# Shaping a nanobody against a fission yeast J domain

The target was the J domain of the uncharacterized J domain-containing protein C63.03 from Schizosaccharomyces pombe.

Target sequence: ELYLALGLPKDATSDQIKESYYRLSRLFHPDRHTADQKAAAEEKFQIIQHAYEVLSDPSKKEIYDNFG

Starting nanobody, numbered sequentially along the chain: EVQLVESGGGLVQAGGSLRLSCVASGITISNDLLAWYRQPPGNERDWVATIFRGGTYYADSVKGRFTVSRDNAKNTLYLQMNSLEPEDTATYYCWDDDSDIWGQGTLVTVSS

Co-folded model of the target and the binder:
């Protein structure tokens, strides 16, 4: 669930979506983790990037909100 | 001044539980991205868990055993650690993303 990935309710504003993406993507960027954690951080980073890609585009967000 | 003060560490046997606390002053933590990190003896500091808004996130090694939470009224971040293993032995630090401030750390030793 894309909103859950960003820690947000479904009524989140575009500003909240952008802020959550920025903060979480910085945290999970693979370069900020030890070798043992790098692959898992990359997976979380990609999940957060995908959520932002959909929720930051008005057309994609509308489709997602209506059809999942 | 911004300060984060961890407490609750100690010696515990494998399989046991501890709850760590991180009391913040000089900032209001309710909207910040807050995290727990740990540094095992002789090793680098590893990420453990994060809370931000309504989301909680965990390192694979602790998922299902540890729970991060916060009490906004007490301006305190918590880490509930269950089913502790010797590999969890480390100094645990809390960290605030916005201020980039770390606590002093609290030592957790898990014996077999």
């Amino acid at each position: 669930e894309l909103y859950l990935a960003l820690g947000l309710p479904k009524d989140a504003t575009s500003d909240q979506i952008k802020e959550s993406y920025y903060r979480l993507s910085r945290l999970f960027h693979p370069d900020r983790h030890t070798a043992d954690q790098k692959a898992a951080a990359e997976e979380k980073f990609q999940i957060i990037q995908h959520a932002y890609e959909v929720l930051s585009d008005p057309s994609k967000k509308e489709i997602y909100d209506n059809f999942g | 001044e911004v300060q984060l003060v961890e407490s609750g560490g100690g010696l515990v046997q494998a399989g046991g539980s501890l709850r760590l606390s991180c009391v913040a002053s000089g900032i209001t933590i309710s909207n910040d991205l807050l995290a727990w990190y740990r540094q095992p003896p002789g090793n680098e500091r590893d990420w453990v868990a994060t809370i931000f808004r309504g989301g909680t996130y965990y390192a694979d090694s602790v998922k299902g055993r540890f729970t991060v939470s916060r009490d906004n009224a007490k301006n305190t971040l918590y880490l509930q650690m269950n089913s502790l293993e010797p590999e969890d032995t480390a100094t645990y630090y809390c960290w605030d993303d916005d201020s980039d401030i770390w606590g002093q750390g609290t030592l957790v030793t898990v014996s077999s």

All structures and binding effects here were computed rather than measured, so they may be mistaken.

## CDR2 and the helix around target Ser20

The first mutant, Phe52Tyr, added a hydroxyl to a ring in the binder's CDR2 loop that lay against target Ser20, Arg23 and Leu24. It was best thought of as neutral for predicted binding, and the starting design remained the incumbent. Tyrosine touched the same three residues, although binder Arg53 lost contact with target Gln16. The shared six-membered ring probably did the work.

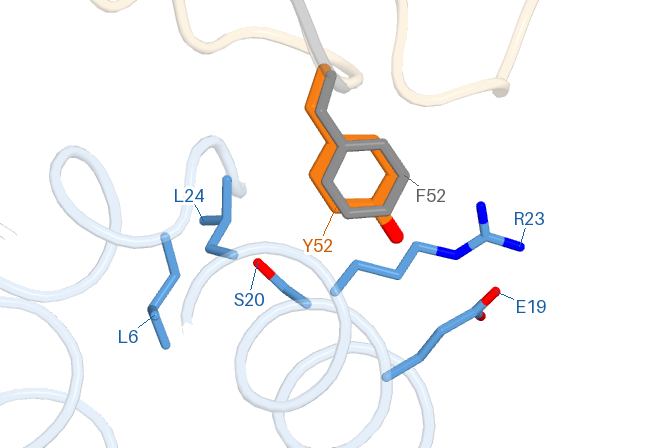
Phe52Tyr, with the old side chain gray, the new one orange, and target residues including Ser20, Arg23 and Leu24 blue. Each close-up shows one of several predicted models, with close polar atoms joined by dashes; some don't hold up in repeat predictions, and the text doesn't count them.

Arg53Ser shortened a binder side chain that rested on target Gln16 and formed a salt bridge with Glu19. Predicted affinity fell far below the incumbent's. The mutant could not be placed on the target with confidence, but serine has neither arginine's reach nor its charge, and both may have mattered.

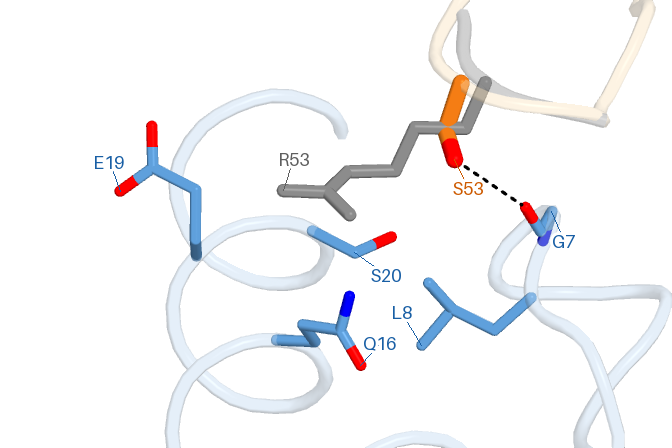
Arg53Ser beside target Gln16, Glu19 and Ser20.

Arg53Met/Tyr58Glu replaced the same arginine along with binder Tyr58, which only grazed target Lys44. With both mutations made, the binder was expected to grip more loosely than the incumbent. Met53 leaned on target Glu19 without a salt bridge, while Glu58 hardly reached Lys44. The missing charge pair would fit the serine result, though the two mutations' effects could not be separated.

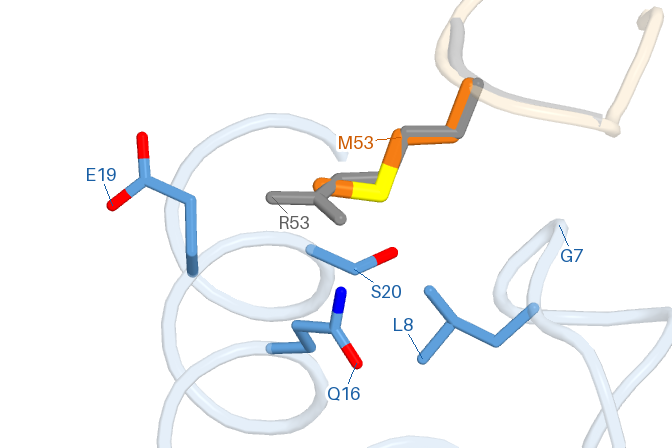
Arg53Met near target Gln16, Glu19 and Ser20.

## Around target Arg23

In the binder's CDR3, Asp98Ser replaced a carboxylate that was paired with target Arg23. This counted as a predicted upgrade, and the mutant became the incumbent. Ser98 hydrogen-bonded to Arg23, and binder Asp32 gained a salt bridge to it. With binder Asp97 also close by, removing one negative charge may have relieved crowding among the acids while leaving the arginine well partnered.

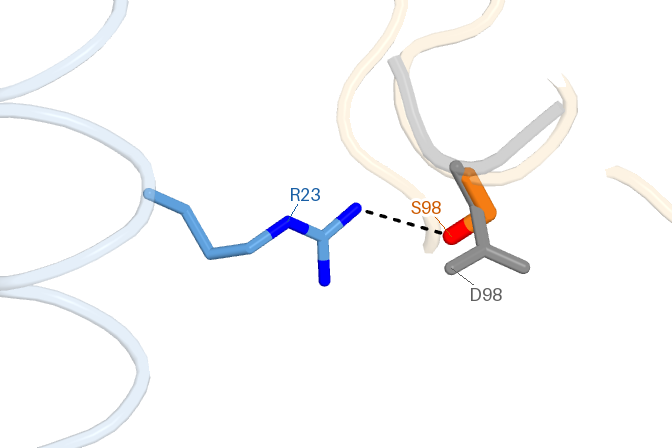
Asp98Ser next to target Arg23.

Asp32His/Leu33Ile changed two CDR1 residues: the aspartate now paired with target Arg23, and a leucine nestled against target Arg23 and Leu27. Computed affinity declined steeply, and no reliable binding arrangement emerged. The cause could have been the lost charge, isoleucine's branching close to the backbone, or both.

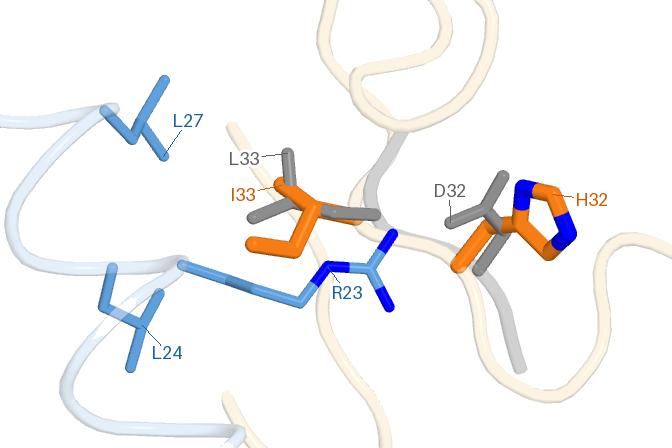
Asp32His/Leu33Ile with target Arg23, Leu24 and Leu27.

Phe52His put a smaller, more polar ring where the binder's phenylalanine covered target Ser20, Arg23 and Leu24. After this swap, the modelled grip was far looser than the incumbent's. His52 hydrogen-bonded to Ser20 and still touched Leu24, but no longer lay against Arg23. One hydrogen bond apparently could not replace a broad nonpolar face.

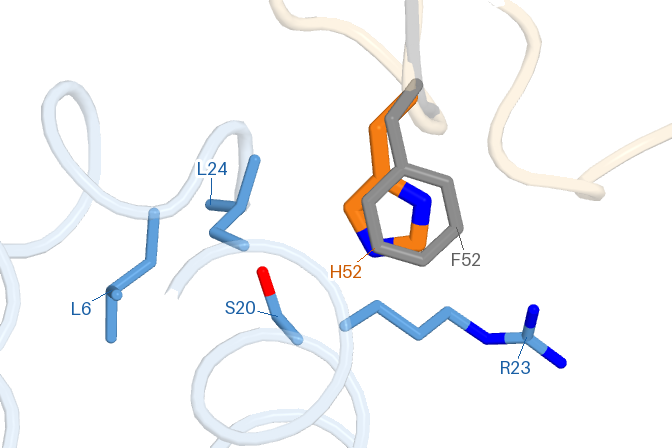
Phe52His among target Ser20, Arg23 and Leu24.

Phe52Tyr then came up again, this time with Ser98 in place and the phenylalanine on the same three target residues. It amounted to a neutral mutation in the predictions, so the incumbent stood. Tyrosine kept all three contacts, suggesting that the site tolerated a polar group as long as the larger ring remained.

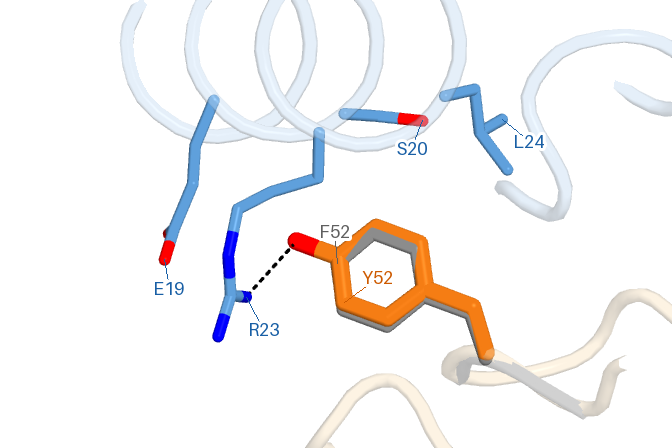
Phe52Tyr facing target Glu19, Ser20, Arg23 and Leu24.

## CDR2 and the target's Gly7 loop

Gly54Val gave a side chain to a binder residue whose only contact was a backbone-to-backbone hydrogen bond with target Gly7. Predicted affinity improved, and Val54 joined Ser98 in the incumbent. The hydrogen bond survived, and the valine settled against target Gly7 and Leu8. It seemed to add nonpolar contact without disturbing the backbone pairing.

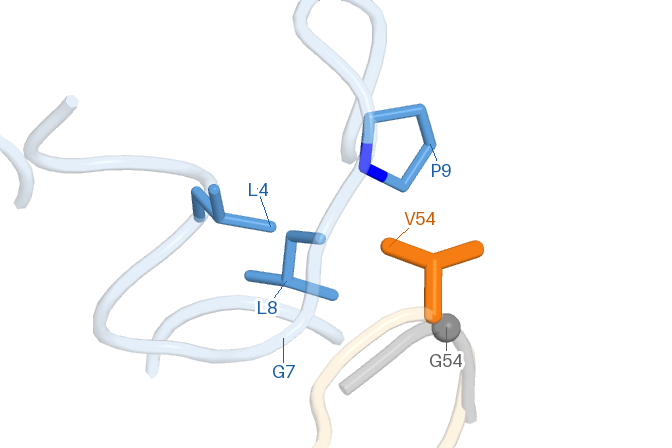
Gly54Val beside target Leu4, Gly7, Leu8 and Pro9.

Phe52Tyr/Tyr57Trp combined the swap over target Ser20, Arg23 and Leu24 with a larger ring at binder position 57. There, tyrosine had touched target Leu24 and Phe28 and hydrogen-bonded to the backbone of Ala5 and Gly7. Once both were changed, the binder was predicted to hold on more tightly, and both mutations were carried forward.

Tyr52 kept the phenylalanine's contacts. Trp57 gave up the hydrogen bonds but spread across target Leu6, Gly7, Leu24 and Phe28, while binder Arg53 lost a hydrogen bond to target Ser20. Wider hydrophobic coverage was a plausible reason for the gain, since Phe52Tyr alone had been neutral. Still, Tyr57Trp was never tried by itself, so the credit stayed with the pair.

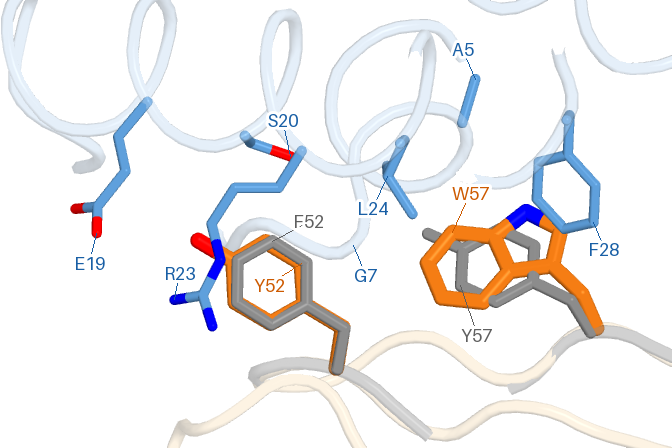
Phe52Tyr/Tyr57Trp with target residues including Gly7, Ser20, Arg23, Leu24 and Phe28.

Val54Pro replaced the binder valine that touched target Gly7 and Leu8 and shared a backbone hydrogen bond with Gly7. The prediction made it a major downgrade. Proline still touched Gly7, but both the hydrogen bond and the Leu8 contact were gone. Its ring removes the backbone NH and restricts the chain's shape, either of which could have spoiled the pairing.

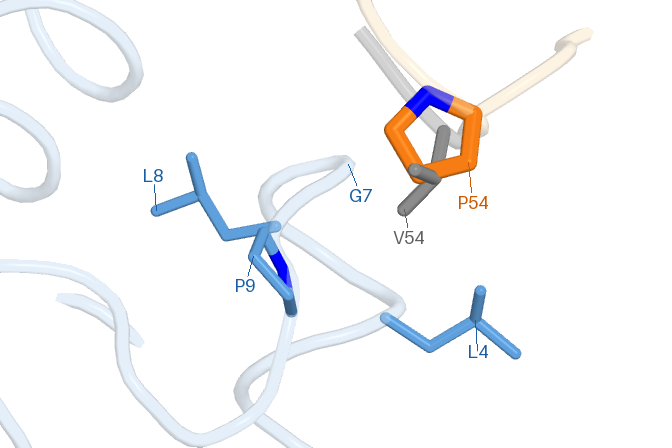
Val54Pro against target Gly7, Leu8 and Pro9.

Tyr52His/Val54Lys altered both the binder ring on target Ser20, Arg23 and Leu24 and the valine on Gly7 and Leu8. Expected affinity dropped far below the incumbent's, with no trustworthy complex to inspect. Histidine at 52 had already been costly alone, so the result said little about lysine at 54.

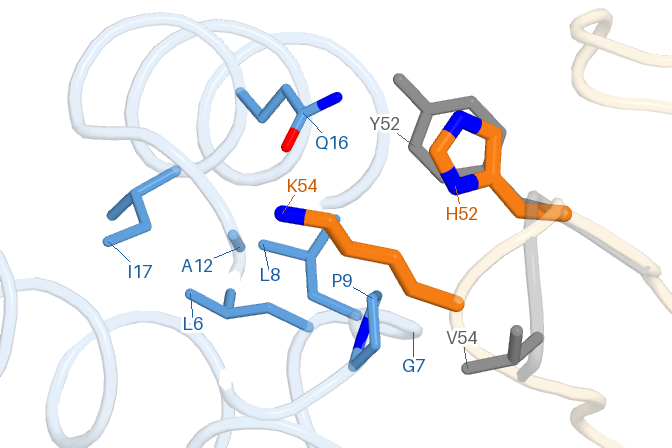
Tyr52His/Val54Lys laid onto the earlier design's pose, near target Leu6, Gly7, Leu8 and Gln16.

## Along the helix from target Ser20 to Leu27

Leu33His brought a polar ring to the CDR1 position that sat against target Arg23 and Leu27. With it in place, the binder was predicted to grip far more loosely. The histidine kept both contacts, and binder Trp47 picked up one with Leu27. However, binder Asp32 and Ser98 lost their bonds to Arg23, and binder Glu44 came off target Thr34. Leucine may have helped hold the arginine where its polar partners could reach it.

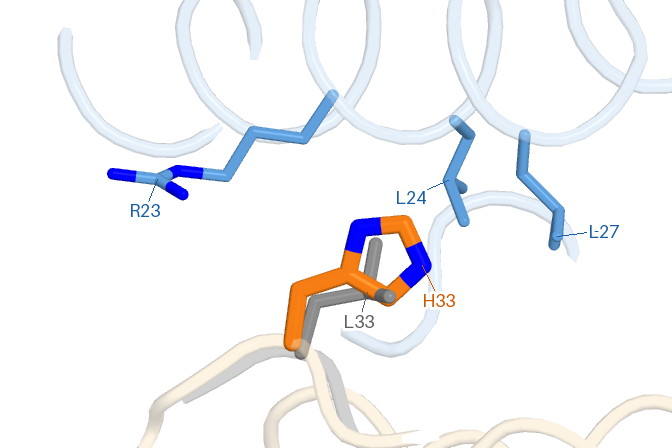
Binder Leu33His beside target Arg23, Leu24 and Leu27.

Leu33Trp exchanged that same leucine, on target Arg23 and Leu27, for a much larger and mostly nonpolar side chain. It ranked as a severe downgrade in computed binding, and the binder's placement was uncertain. Together with the histidine result, this suggested that the spot suited leucine's size and shape better than a rigid ring.

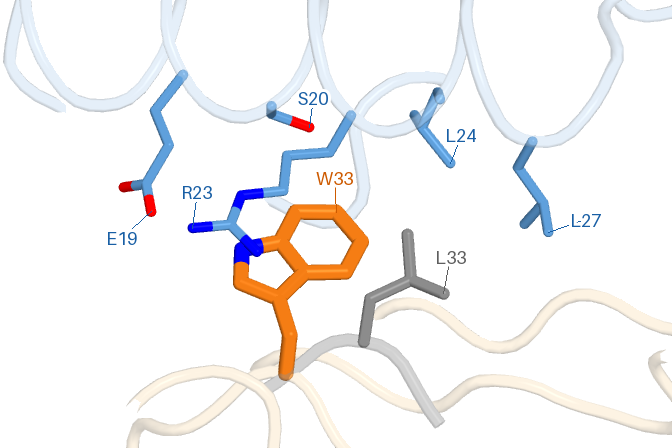
Leu33Trp with target Ser20, Arg23, Leu24 and Leu27.

Asp97Ala removed the CDR3 carboxylate that formed salt bridges with target Arg23 and Arg26. Modelled affinity declined from the incumbent's. Alanine only brushed Arg23, and both bridges disappeared. Unlike the aspartate once at 98, this one had engaged two arginines, which may explain why it was harder to spare.

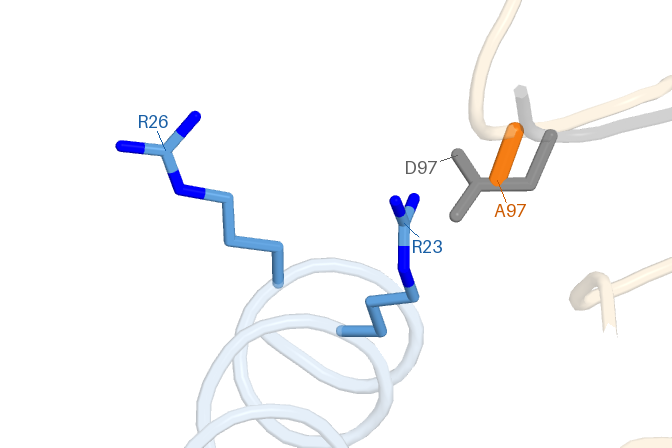
Asp97Ala opposite target Arg23 and Arg26.

Tyr52Asn put a small amide in place of the binder ring lying on target Ser20, Arg23 and Leu24. Once the change was made, the predicted hold was far weaker. There was no dependable structure from which to read contacts, but asparagine probably offered too little nonpolar surface to cover this patch.

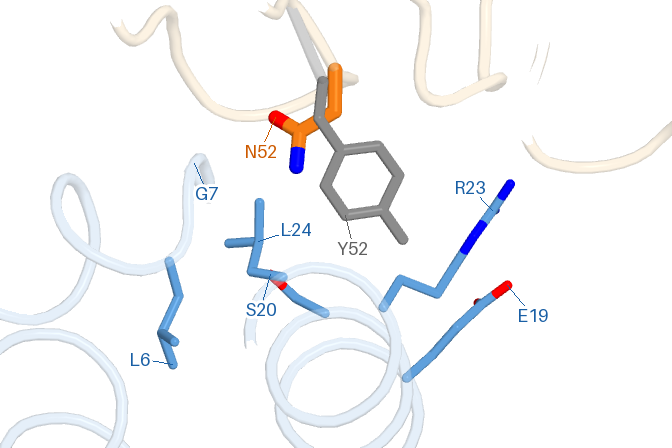
Tyr52Asn overlaid on the earlier design's pose, with target Ser20, Arg23 and Leu24.

Tyr52His, now on its own, offered a five-membered aromatic ring to those same three target residues. It too was a large predicted downgrade, and its position on the target remained unresolved. The outcome echoed Phe52His, implying that aromaticity alone was not enough and that the ring needed to be larger or less polar.

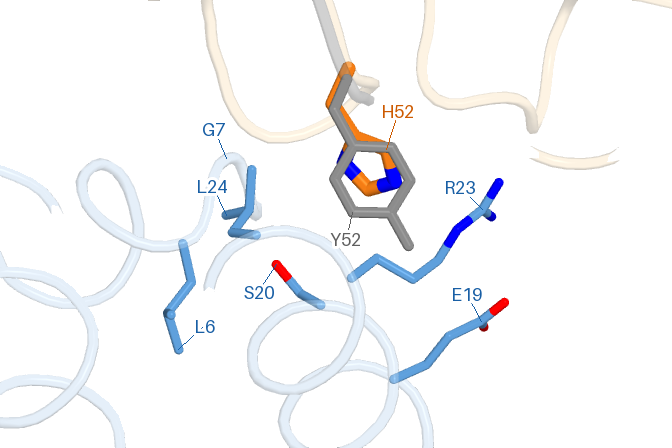
Tyr52His superimposed on the earlier design's pose, near target Ser20, Arg23 and Leu24.

## The backbone pairing at target Gly7

Val54Thr swapped a methyl for a hydroxyl on the binder side chain resting against target Gly7 and Leu8. Predicted affinity went down. Threonine kept the backbone hydrogen bond and added another to the backbone of Gly7, but lost valine's snug contact with both residues. Because the two side chains are nearly the same shape, the comparison pointed to nonpolar contact as valine's advantage.

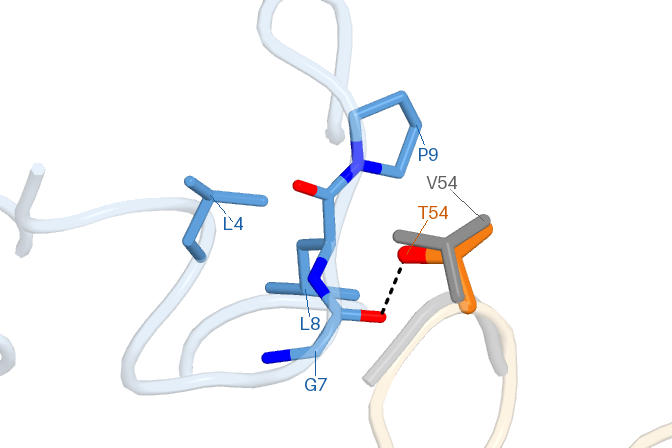
Val54Thr next to target Leu4, Gly7, Leu8 and Pro9.

Gly55Ile added a branched side chain where the binder had only skimmed target Leu4 and Gly7. The resulting mutant was expected to grip far more loosely than the incumbent. Ile55 made fuller contact with both residues, binder Leu33 reached target Leu24, and binder Asp46 no longer sat close to the like-charged target Asp36. Yet binder Arg53 lost its salt bridge to target Glu19, and Val54 its backbone bond to Gly7. Glycine's small size or flexibility probably allowed the loop shape that supported both.

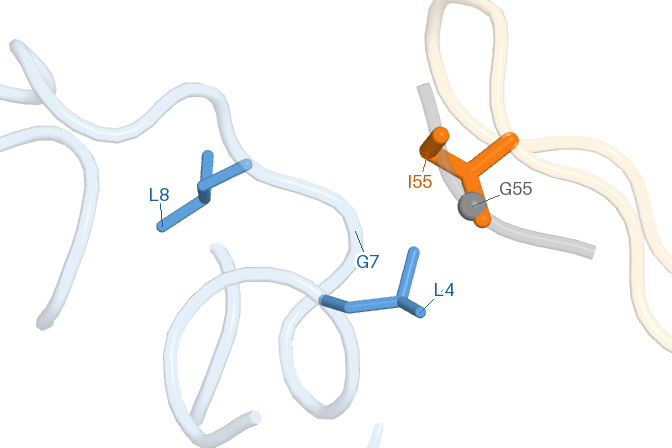
Gly55Ile beside target Leu4, Gly7 and Leu8.

## The whole interface

The best design overall carried Phe52Tyr/Gly54Val/Tyr57Trp/Asp98Ser. Its predicted binding was far better than the starting nanobody's, and its interface was modelled with confidence.

Final sequence: EVQLVESGGGLVQAGGSLRLSCVASGITISNDLLAWYRQPPGNERDWVATIYRVGTWYADSVKGRFTVSRDNAKNTLYLQMNSLEPEDTATYYCWDDSSDIWGQGTLVTVSS

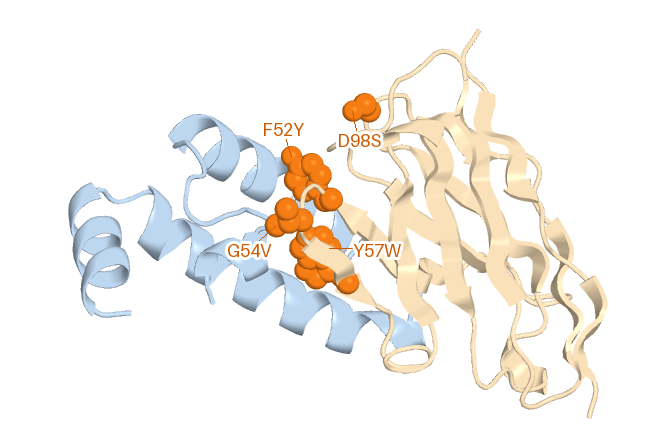
The final complex, with the target pale blue, the binder pale orange and the side chains that differ from the start as orange spheres.

The predictions favored a binder with well-fitted nonpolar side chains: leucine at 33 against target Arg23 and Leu27, phenylalanine or tyrosine at 52 over Ser20, Arg23 and Leu24, and valine at 54 on Gly7 and Leu8. Alongside Tyr52, they also favored tryptophan at 57, spanning target Leu6, Gly7, Leu24 and Phe28.

Around those contacts, they preferred charges with specific partners. Binder Arg53 met target Glu19, and binder Asp97 met target Arg23 and Arg26. Binder Asp32 also paired with Arg23, while a neutral serine served better than another acid at 98. In the binder's framework, Glu44 and Asp46 met target Thr34, Trp47 lay on target Phe28, His33 and Lys44, Thr50 touched target Leu27, and Asp60 paired with target Lys44. None of these framework positions was mutated, so their preferences remained unknown.

The predictions argued against histidine or asparagine at 52, histidine or tryptophan at 33, removing the charge at 53 or 97, proline or threonine at 54, and isoleucine in place of Gly55. They favored adding nonpolar contact while keeping the backbone bond to target Gly7 and the salt bridges to Glu19, Arg23 and Arg26.